Q: The parent sequence is an antibody Fv, heavy (H:) and light (L:) variable domains, each numbered sequentially along its chain. What does it face?
Starting design: VH: EVQLQQSGPELEKPGASVKISCKASGYTFDDYYMNWVKQSNGKSLEWIGNIDPENGETSYNQKFKGRATLTVDKSSSTAYMQLKSLTSEDSAVYYCARDGEVSLAFEYWGQGTTLTVSS VL: DIQMTQSPASLSASVGETVTITCRASKNIDKYLAWYQQKQGKSPQLLVYNANKLQEGVPSRFSGSGSGTQFSLKINSLQPEDFGSYYCQHDSDEPFTFGGGTKLEIK

A: An ArsR family transcriptional regulator from Mesorhizobium, possibly just one domain of it. Proteins of this family bind DNA, and many respond to metal ions.
Target: MNLSQLSSDLDKAFASLADPTRRAILERLTHEGEVAVGELAERFPTSLTAVIKHIDVLCDAGLVRRTRRGRNVCCSLVPAPMAEAKAWLERNLAFWNSSFDRLGEIVDGDKE

Predicted complex (target, then binder):
């Protein structure tokens, strides 16, 4: 996987998260594991078709996987792409926390 | 947009074999069953069978078992139906059809492929 | 195999009329019944799934009802574009068999 591909995958992950319905879908899958698409659609004020389009975006981003369970298509989380987005955020948070700690040392009169 | 594009008309002799293709686009090919349907005389509809593209598992109507073979090529998002030992009774229009998210009903259909079997 | 008996085989009606097509299953299929419309020279199109759920894009003048072994498709206020053939199909157990069809003609 080259650098361009890694950047594209991370872009898809963050873009898919920039919607409150898609985040709510992910949260439900986090808590419930595998959920039927029809059942998910009943939880939202939008149409079945609209929920399916949200799931398509999440699947294209690699965050969600579909599985056929008899007459229902179900979806569940795929952990790896979310872990990459989390890791990126954590690296940047660590930078800011370290910078605030150094700023705290400068302001603290004891080091004077 | 979901589309199922089937291969063109076929003309065959009795005893021959035919292979009809159905190229899918606009959705994730692996996530839905692909069904095949025969329509005789522009009226009678018969389910031939289906295939799960994820793992290649098939189910057949007993009427067609042993003569029909369903396969997929995941890399090209294409389903195939092969029909062997053709007779004039196999002259019909053949459809591929994808099922749905919340039912096994056929939400999307290909345009149909006309097969003519004559000596 | 579950046999689907569809009636009538043909039906003539005028624009604006309300018509009902019926479908009987030889065994209990719960709600697992679909209705399709096929216009001449075209592929079938899904109208109703799970007995009474309207497919997206299908006009609300179409409605499905029934469960178990008896099912109906009702078309209120027929429009010129509604003429064609209609088929029921169960998806309870394989094989997924179709009814014999109903040809709806303008009177």
């Amino acid at each position: 996987m080259n650098l361009s591909q890694l950047s594209s995958d991370l872009d898809k992950a963050f873009a898919s998260l920039a919607d409150p319905t898609r985040r709510a879908i992910l949260e439900r899958l986090t808590h419930e594991g595998e959920v039927a698409v029809g059942e998910l659609a009943e939880r939202f004020p939008t149409s079945l078709t609209a929920v399916i389009k949200h799931i398509d975006v999440l699947c294209d981003a690699g965050l969600v996987r579909r599985t056929r369970r008899g007459r229902n298509v179900c979806c569940s989380l795929v952990p790896a792409p979310m872990a990459e987005a989390k890791a990126w955020l954590e690296r940047n948070l660590a930078f800011w926390n370290s910078s605030f700690d150094r700023l705290g040392e400068i302001v603290d009169g004891d080091k004077e | 947009e979901v589309q199922l594009q089937q291969s063109g008309p076929e003309l065959e002799k009795p005893g021959a074999s035919v292979k009809i293709s159905c190229k899918a686009s606009g959705y994730t090919f692996d996530d839905y069953y692909m069904n095949w349907v025969k329509q005789s005389n522009g009226k009678s509809l018969e389910w031939i069978g289906n295939i799960d593209p994820e793992n290649g598992e098939t189910s057949y109507n007993q009427k067609f078992k042993g003569r029909a073979t369903l396969t997929v090529d995941k890399s090209s998002s294409t389903a195939y139906m092969q029909l062997k030992s053709l007779t004039s009774e196999d002259s019909a229009v053949y459809y591929c059809a994808r099922d749905g998210e919340v039912s096994l009903a056929f939400e999307y259909w290909g345009q149909g492929t006309t097969l003519t079997v004559s000596s | 195999d579950i046999q689907m008996t569809q009636s009538p085989a043909s039906l003539s009606a005028s624009v604006g009329e309300t018509v009902t097509i019926t479908c009987r299953a030889s065994k209990n299929i719960d709600k697992y019944l679909a209705w399709y419309q096929q216009k001449q020279g075209k592929s079938p199109q899904l109208l109703v799934y799970n007995a009474n759920k309207l497919q997206e894009g299908v006009p609300s003048r179409f409605s499905g009802s029934g469960s178990g072994t008896q099912f109906s498709l009702k078309i209120n206020s027929l429009q010129p574009e509604d003429f064609g053939s209609y088929y029921c199909q169960h998806d309870s157990d394989e094989p997924f068999t179709f009814g014999g069809g109903t040809k709806l003609e303008i009177k």

Q: What does the site look like?

A: It joins a helical patch (target V37, G38, L48, T49, I52) to a strand-loop-strand segment (target R66 to V73). The helices offer small and greasy side chains; the segment is rich in arginine, so positive charge dominates. Every structure and every outcome discussed here is a model's prediction, not a laboratory measurement.

Q: The first design carries H:D31K, H:E54S, H:L104R and L:Y32M. What did the old residues do?

A: H:D31 packs against target R66, H:E54 forms a salt bridge with target R65, and H:L104 and L:Y32 both lie against target R71. The design is predicted to bind far more weakly, and the parent sequence stays. The model finds no reliable placement for it. A likely reason is charge: two acids are lost and two basic residues arrive beside arginines.

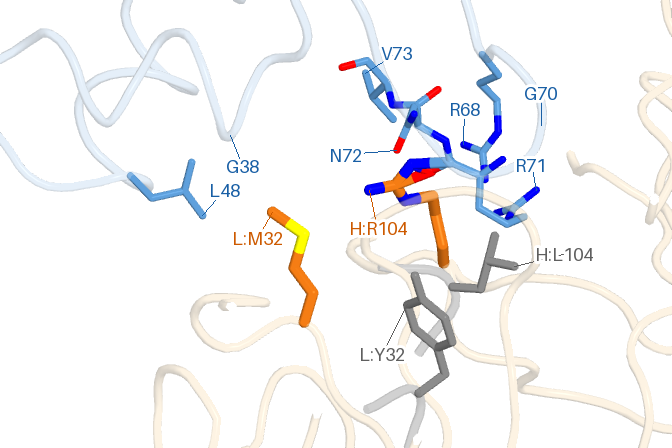
H:L104R and L:Y32M, shown with target residues including L48, R68 and R71; old side chains are gray, new ones orange and the target's blue. In every panel, a dashed line is a polar contact in that particular model; some don't hold up in repeat predictions, and the text doesn't count them.

Q: Now H:D99E and H:L104Y. H:D99 makes a salt bridge with target R68, and H:L104 packs on target R71. Does a longer acid plus an aromatic ring work?

A: The pair is predicted to be severely damaging, so the parent sequence is unchanged. No dependable pose emerges. Glutamate keeps the charge, so size is the likelier problem at either position, but the two replacements aren't separated.

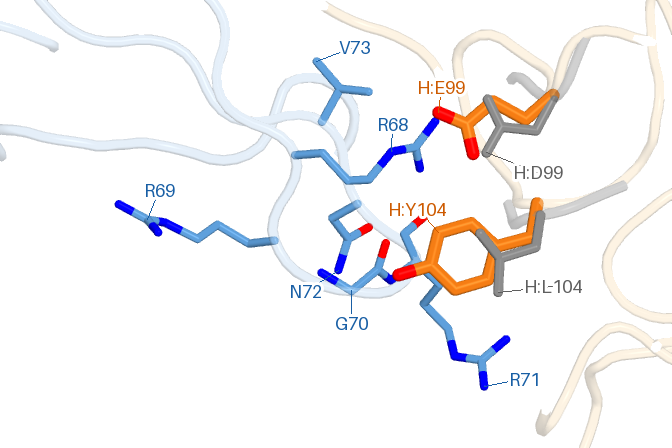
H:L104Y and H:D99E, laid onto the earlier design's pose, near target R68 and R71.

Q: Next, H:Y33A with L:Y32F. What is at stake?

A: H:Y33 packs on target R68 and L:Y32 on target R71. This design underperforms in silico by a wide margin, and the parent sequence holds. Its binding mode is left unresolved. Alanine removes a whole aromatic ring from beside an arginine, which probably hurts; phenylalanine loses only a hydroxyl, though its share is unknown.

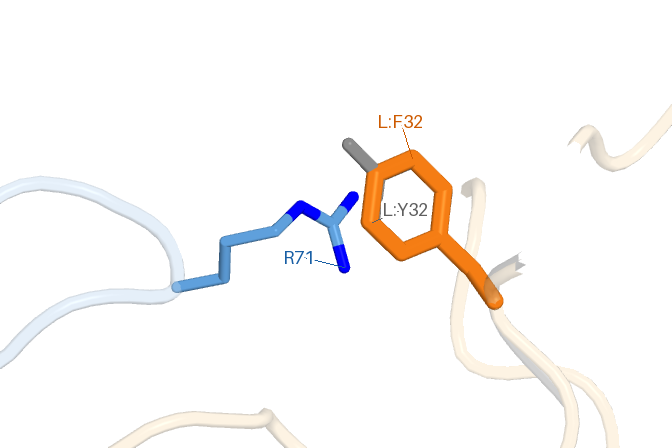
L:Y32F, laid onto the earlier design's pose, beside target R71.

Q: What about L:Y32N with L:N52K? The tyrosine still covers target R71, while L:N52 has no steady contact.

A: Together they are predicted to weaken binding, and the parent sequence remains. The new contacts can't be read with confidence. Asparagine is smaller and not aromatic, so it probably covers the arginine less well, while the added lysine brings positive charge to a basic site.

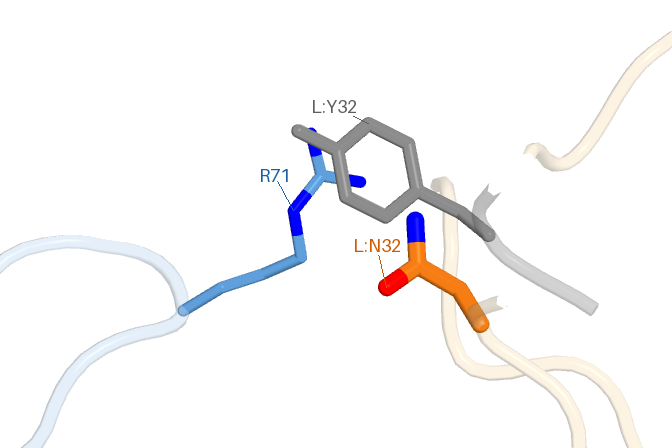
L:Y32N beside target R71.

Q: Then H:D31Y and L:S92R. H:D31 packs on target R66; L:S92 reaches target R71 through its backbone. Is a second arginine there a problem?

A: This design is predicted to bind more tightly and becomes the parent sequence. H:Y31 still packs on target R66, now with a larger, aromatic surface, which may help. L:R92 keeps the backbone hydrogen bond, an interaction that depends little on the side chain. One backbone-to-backbone bond, from H:S103 to target R71, drops out, so the gain isn't simply a matter of more contacts.

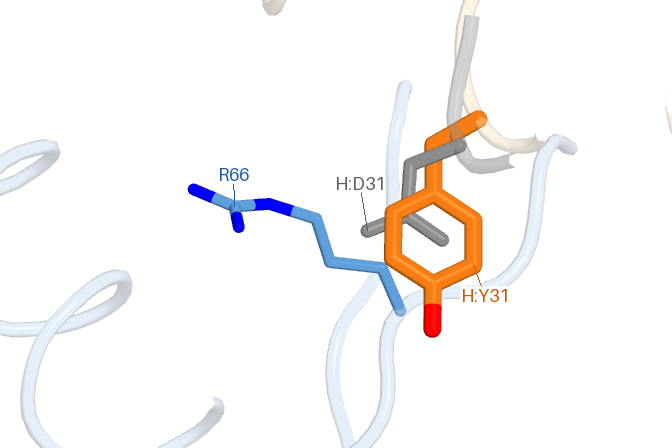
H:D31Y beside target R66.

Q: Next come H:D52L and H:F106M, two positions without steady target contacts. Can they matter?

A: The pair is predicted to be advantageous, and both replacements are carried forward. H:L52 now packs on target R68, while H:M106 still touches nothing steadily. Nearby, H:Y31 adds packing on target T67 and a backbone hydrogen bond to target R68, and H:E54 hydrogen-bonds target T67. Leucine plausibly helps by offering a greasy surface to the arginine's carbon chain.

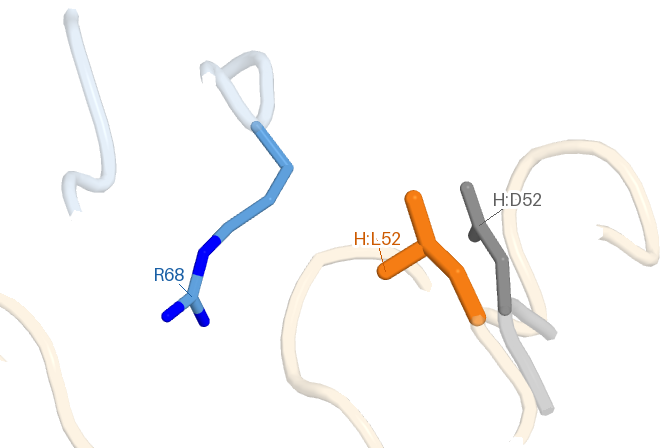
H:D52L beside target R68.

Q: Four at once: H:Y32D, H:E54H, H:D99E and L:R92Y. What do they replace?

A: H:Y32 packs on target V73, H:E54 bonds target T67, H:D99 pairs with target R68, and L:R92 uses its backbone on target R71. The set is predicted to be strongly damaging; the parent sequence stands. No trustworthy arrangement is found. Aspartate at H:32 swaps an aromatic surface for a charge against a greasy valine, a probable mismatch, though any of the four could contribute.

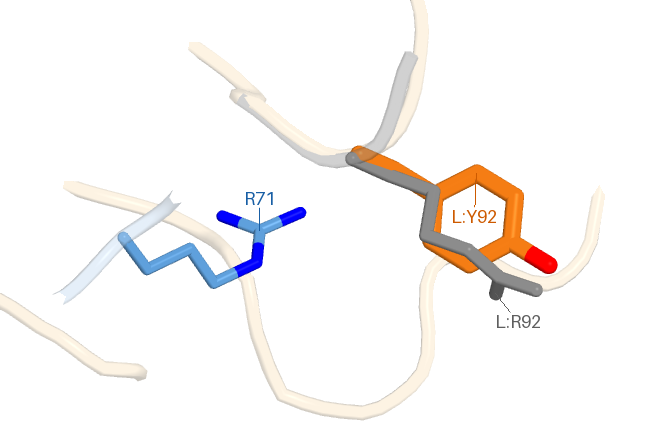
L:R92Y, laid onto the earlier design's pose, near target R71.

Q: Now H:E101L and H:S103G. H:E101 packs on target I52 and V73, bridges to target R66 and pairs backbone-to-backbone with target V73. H:S103 pairs the same way with target R71. Would a greasy residue suit the helices better?

A: It underperforms in silico, heavily, and the parent sequence is kept. H:L101 does gain packing on target V37 and keeps its backbone bond, and H:G103 even adds one to target R68. But the salt bridge is gone, as are H:Y32's packing on target V73 and H:E54's bond to target T67. Losing the negative charge in a basic site is the likely cost.

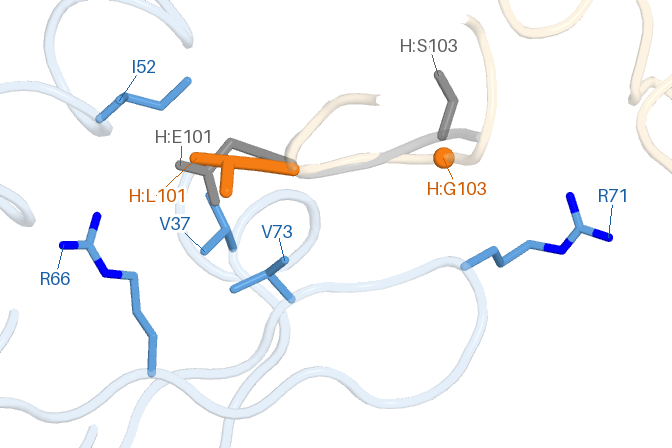
H:E101L and H:S103G, near target V37, I52, R66, R71 and V73.

Q: H:Y33W and H:S103D: a bigger ring over target R68, and an acid where the serine's backbone pairs with target R71. Does that pay?

A: The design is predicted to bind far more weakly, so nothing is carried forward. H:W33 still packs on target R68, and H:V102 gains contact with target G38. H:D103, however, makes only glancing contact with target R68 and R71, and H:E54 loses target T67. The missing backbone pairing at H:103 may outweigh the added charge.

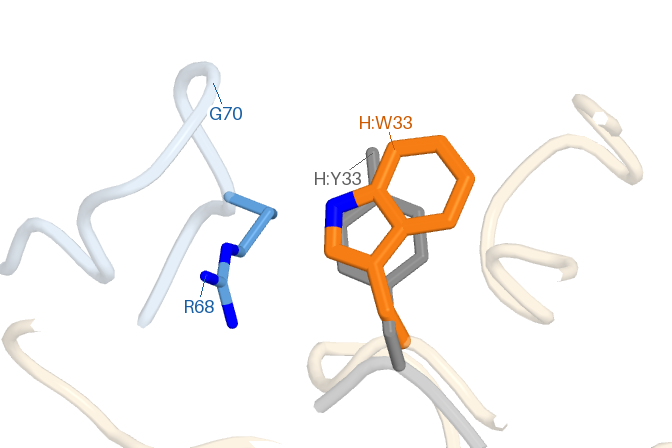
H:Y33W, near target R68 and G70.

Q: Then H:Y31N, H:E57S, H:G100T and H:E101D. H:Y31 packs on target R66 and T67 and has a backbone bond to target R68. H:G100 also bonds target R68 through its backbone, H:E57 touches nothing steadily, and H:E101 has its packing, salt bridge and backbone pairing. What follows?

A: This design outperforms in silico and becomes the parent sequence. The side chain of H:N31 now hydrogen-bonds the backbone of target R66, while its backbone bond to target R68 remains. H:D101 keeps the backbone pairing and packs on target V37, I52 and V73, though the salt bridge to target R66 is no longer seen. H:T28 bonds target R66, H:E54's side chain bonds the backbone of target R68, and H:S103 adds a backbone bond there. The fuller polar network probably explains the gain, but no single replacement can be credited.

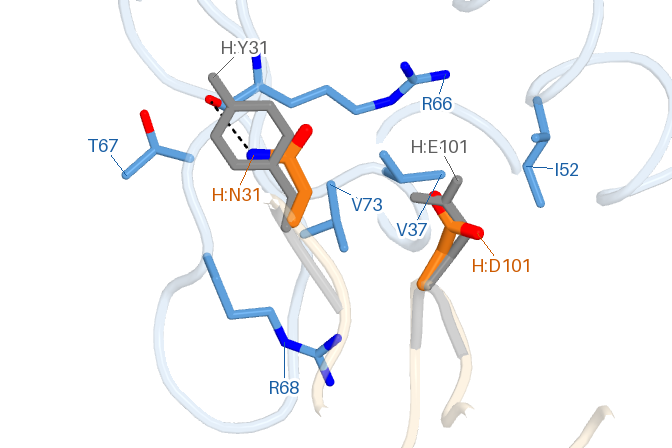
H:E101D and H:Y31N, near target V37, I52, R66, T67, R68 and V73.

Q: H:N31D with H:T100S: small steps, one adding an acid near target R66. How do they fare?

A: They are predicted to weaken binding, and the parent sequence stays. H:S100 keeps its backbone bond to target R68, but H:D31 only packs on target R66, losing both of asparagine's hydrogen bonds. The bonds from H:T28 to target R66 and from H:E54 to the backbone of target R68 vanish too. Added negative charge apparently doesn't repay the lost polar contacts.

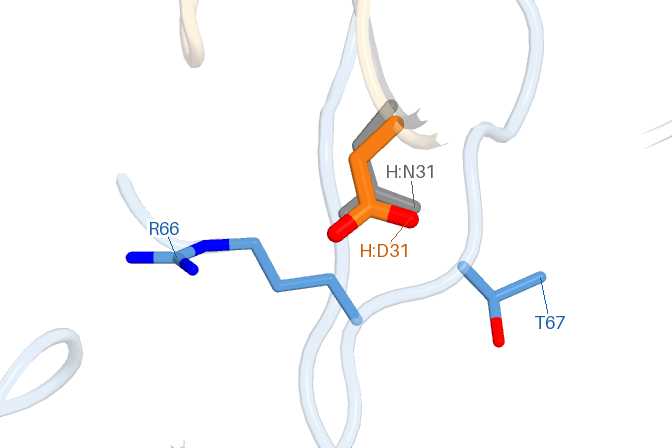
H:N31D, near target R66 and T67.

Q: Next, H:Y32F and H:Y33I, against target V73 and target R68 respectively. Are the hydroxyl and the second ring dispensable?

A: Not in this combination: it is predicted to be highly damaging, and the parent sequence is retained. The model can't place the variant convincingly. Isoleucine is greasy but not aromatic, so it may be a poor partner for the arginine; the phenylalanine's effect can't be isolated.

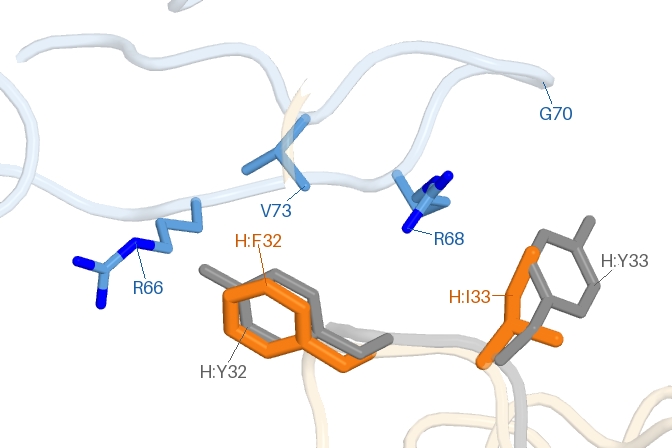
H:Y32F and H:Y33I, laid onto the earlier design's pose, near target R66, R68 and V73.

Q: H:T100H, H:V102L, H:S103T and L:E56L come together. H:T100 and H:S103 work through their backbones, H:V102 packs on target L48, and L:E56 both bonds and packs on target T49. What changes?

A: Predicted binding is much weaker, so the parent sequence is unchanged. The backbone bonds of H:H100 and H:T103 survive, and H:L102 reaches target V37 as well as L48. L:L56 still packs on target T49 but can't hydrogen-bond it through its side chain. Bonds from H:N31 and H:E54 to target R68 also disappear. Lost polar contacts are the probable cause, from whichever replacement.

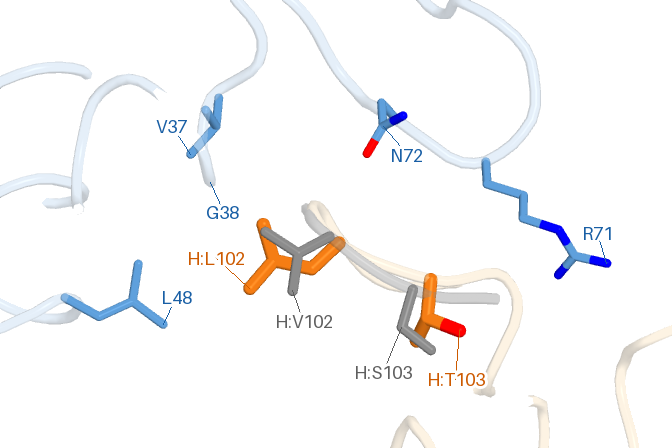
H:V102L and H:S103T, near target V37, G38 and L48.

Q: Now H:E54R, H:D101E, L:Y49M and L:D91N. L:Y49 only grazes target L48, and L:D91 holds target R71 by a salt bridge and a backbone bond. Does the site accept this?

A: The set is predicted to be very damaging; the parent sequence remains. No firm interface is modelled. Charge is the likely trouble: H:E54R puts a positive side chain among arginines, and L:D91N removes a negative one.

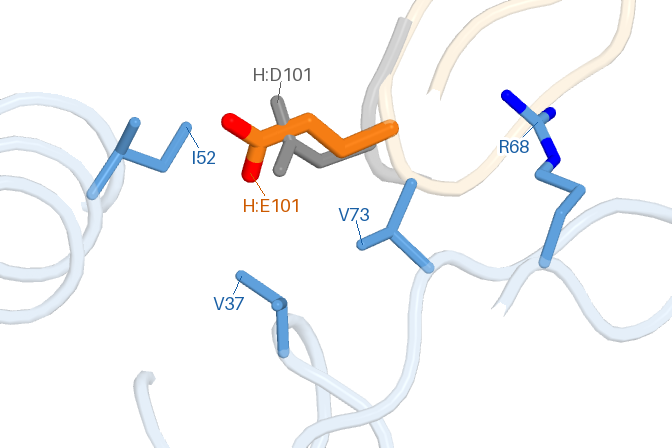
H:D101E, laid onto the earlier design's pose, near target V37, I52, R68 and V73.

Q: H:D101E returns with H:L104M, L:D91Y and L:R92F. What might these cost?

A: H:D101 packs on target V37, I52 and V73, while the other three all meet target R71. The design falls far behind in silico, and the parent sequence holds. Its contacts stay undefined. L:D91Y removes the acid facing target R71, a plausible cause, though not an isolated one.

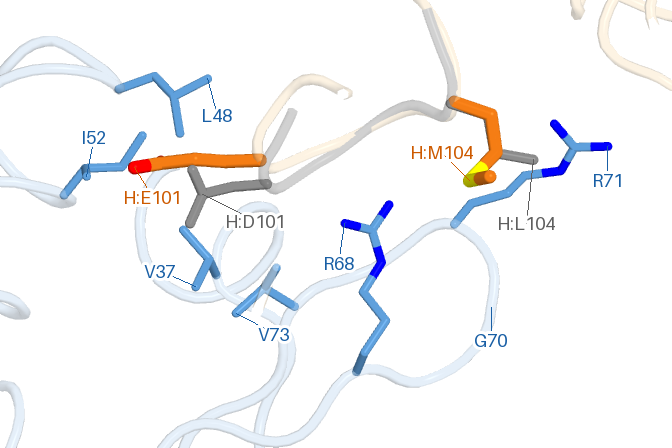
H:D101E and H:L104M, laid onto the earlier design's pose, near target V37, I52, R71 and V73.

Q: H:Y32Q, H:E54Q, H:L104A and L:E56M: two acids neutralized, two packing residues trimmed or made polar. And the result?

A: Binding is predicted to weaken greatly, and the parent sequence survives. There is no credible pose to examine. Less negative charge and less packing on target V73 and R71 would both fit the drop.

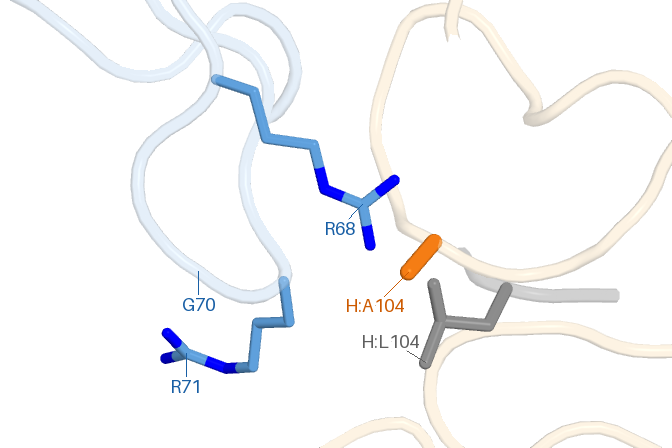
H:L104A, near target R68, G70 and R71.

Q: What of H:T100K, H:S103Y, L:Y32D and L:Y49N?

A: H:T100 and H:S103 meet target R68 and R71 through their backbones, L:Y32 packs on target R71, and L:Y49 brushes target L48. This combination is predicted to be sharply damaging, so the parent sequence stays. The model leaves its contacts uncertain. Lysine adds positive charge near target R68, a likely clash of like charges.

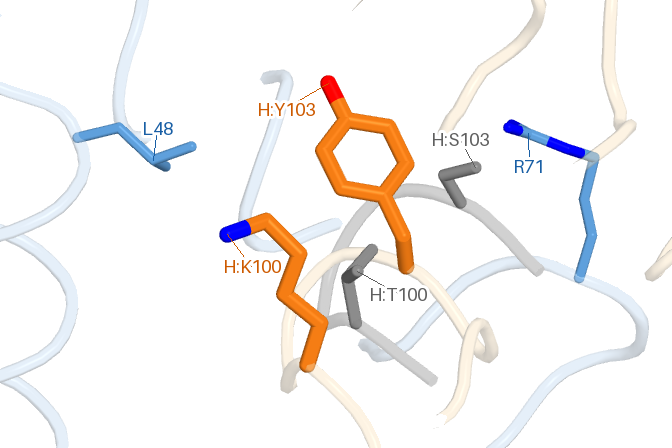
H:S103Y and H:T100K, near target L48 and R71.

Q: And H:Y33D with H:E54Q? The tyrosine packs on target R68; the glutamate packs on target T67 and bonds the backbone of target R68.

A: The pair is predicted to bind far more weakly, leaving the parent sequence in place. No settled pose appears. Aspartate could attract an arginine but lacks the tyrosine's broad ring, and glutamine gives up a charge; the two effects can't be divided.

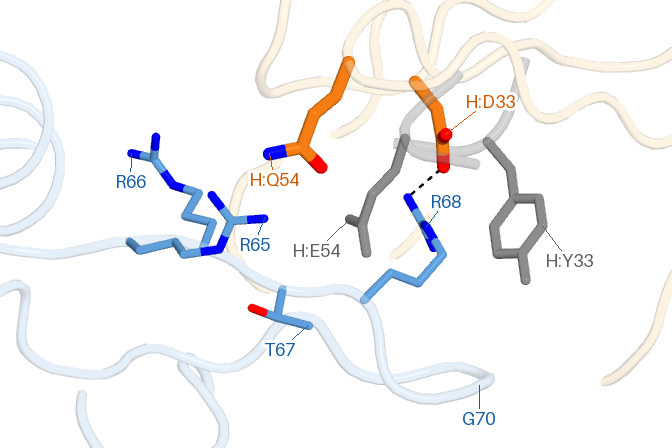
H:E54Q and H:Y33D, near target R65, R66, T67 and R68.

Q: Which design is best overall, then?

A: The one that introduced H:Y31N, H:E57S, H:G100T and H:E101D. Against the start it carries H:D31N, H:D52L, H:E57S, H:G100T, H:E101D, H:F106M and L:S92R, and its predicted binding is far stronger.
Final design: VH: EVQLQQSGPELEKPGASVKISCKASGYTFDNYYMNWVKQSNGKSLEWIGNILPENGSTSYNQKFKGRATLTVDKSSSTAYMQLKSLTSEDSAVYYCARDTDVSLAMEYWGQGTTLTVSS VL: DIQMTQSPASLSASVGETVTITCRASKNIDKYLAWYQQKQGKSPQLLVYNANKLQEGVPSRFSGSGSGTQFSLKINSLQPEDFGSYYCQHDRDEPFTFGGGTKLEIK

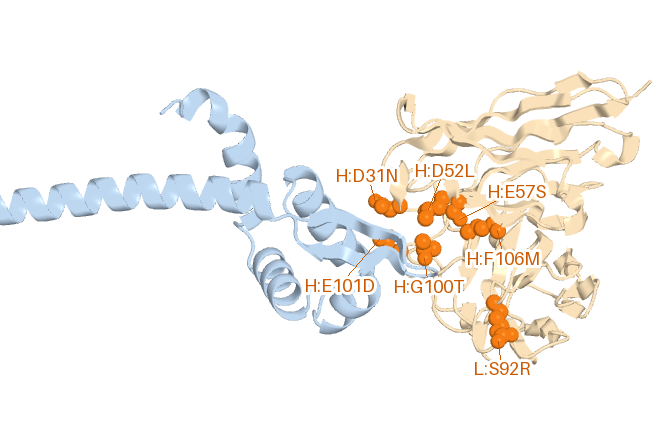
The whole final complex, target pale blue and binder pale orange, with side chains that differ from the start as orange spheres.

Q: What does this target want from a binder?

A: The predictions favor acids facing the arginines: aspartate at H:99 and L:91, glutamate at H:54, and an acid at H:101, where both glutamate and aspartate appear in good designs but leucine does not. They also favor tyrosine at H:32, H:33 and L:32, and leucine at H:104 against target R71. Every substitute tried at these seven positions other than H:101 sits in a weaker design, though always in company, so each one's own effect is uncertain.

At H:31, asparagine looks best for its polar bonds, though tyrosine also appears in an improved design. Leucine at H:52 is favored for packing on target R68. L:E56 seems worth keeping for target T49, and H:V102 for target L48, on thinner evidence. H:100, H:103 and L:92 work through their backbones. Threonine at H:100 and arginine at L:92 are accepted, while every replacement of H:S103 falls in a losing set.

What to avoid, on these predictions, is adding positive charge beside the arginines, removing acids that face them, or shrinking the aromatic surfaces. L:R92 shows that the charge rule has exceptions, and gaining greasy contact doesn't reliably make up for lost polar ones.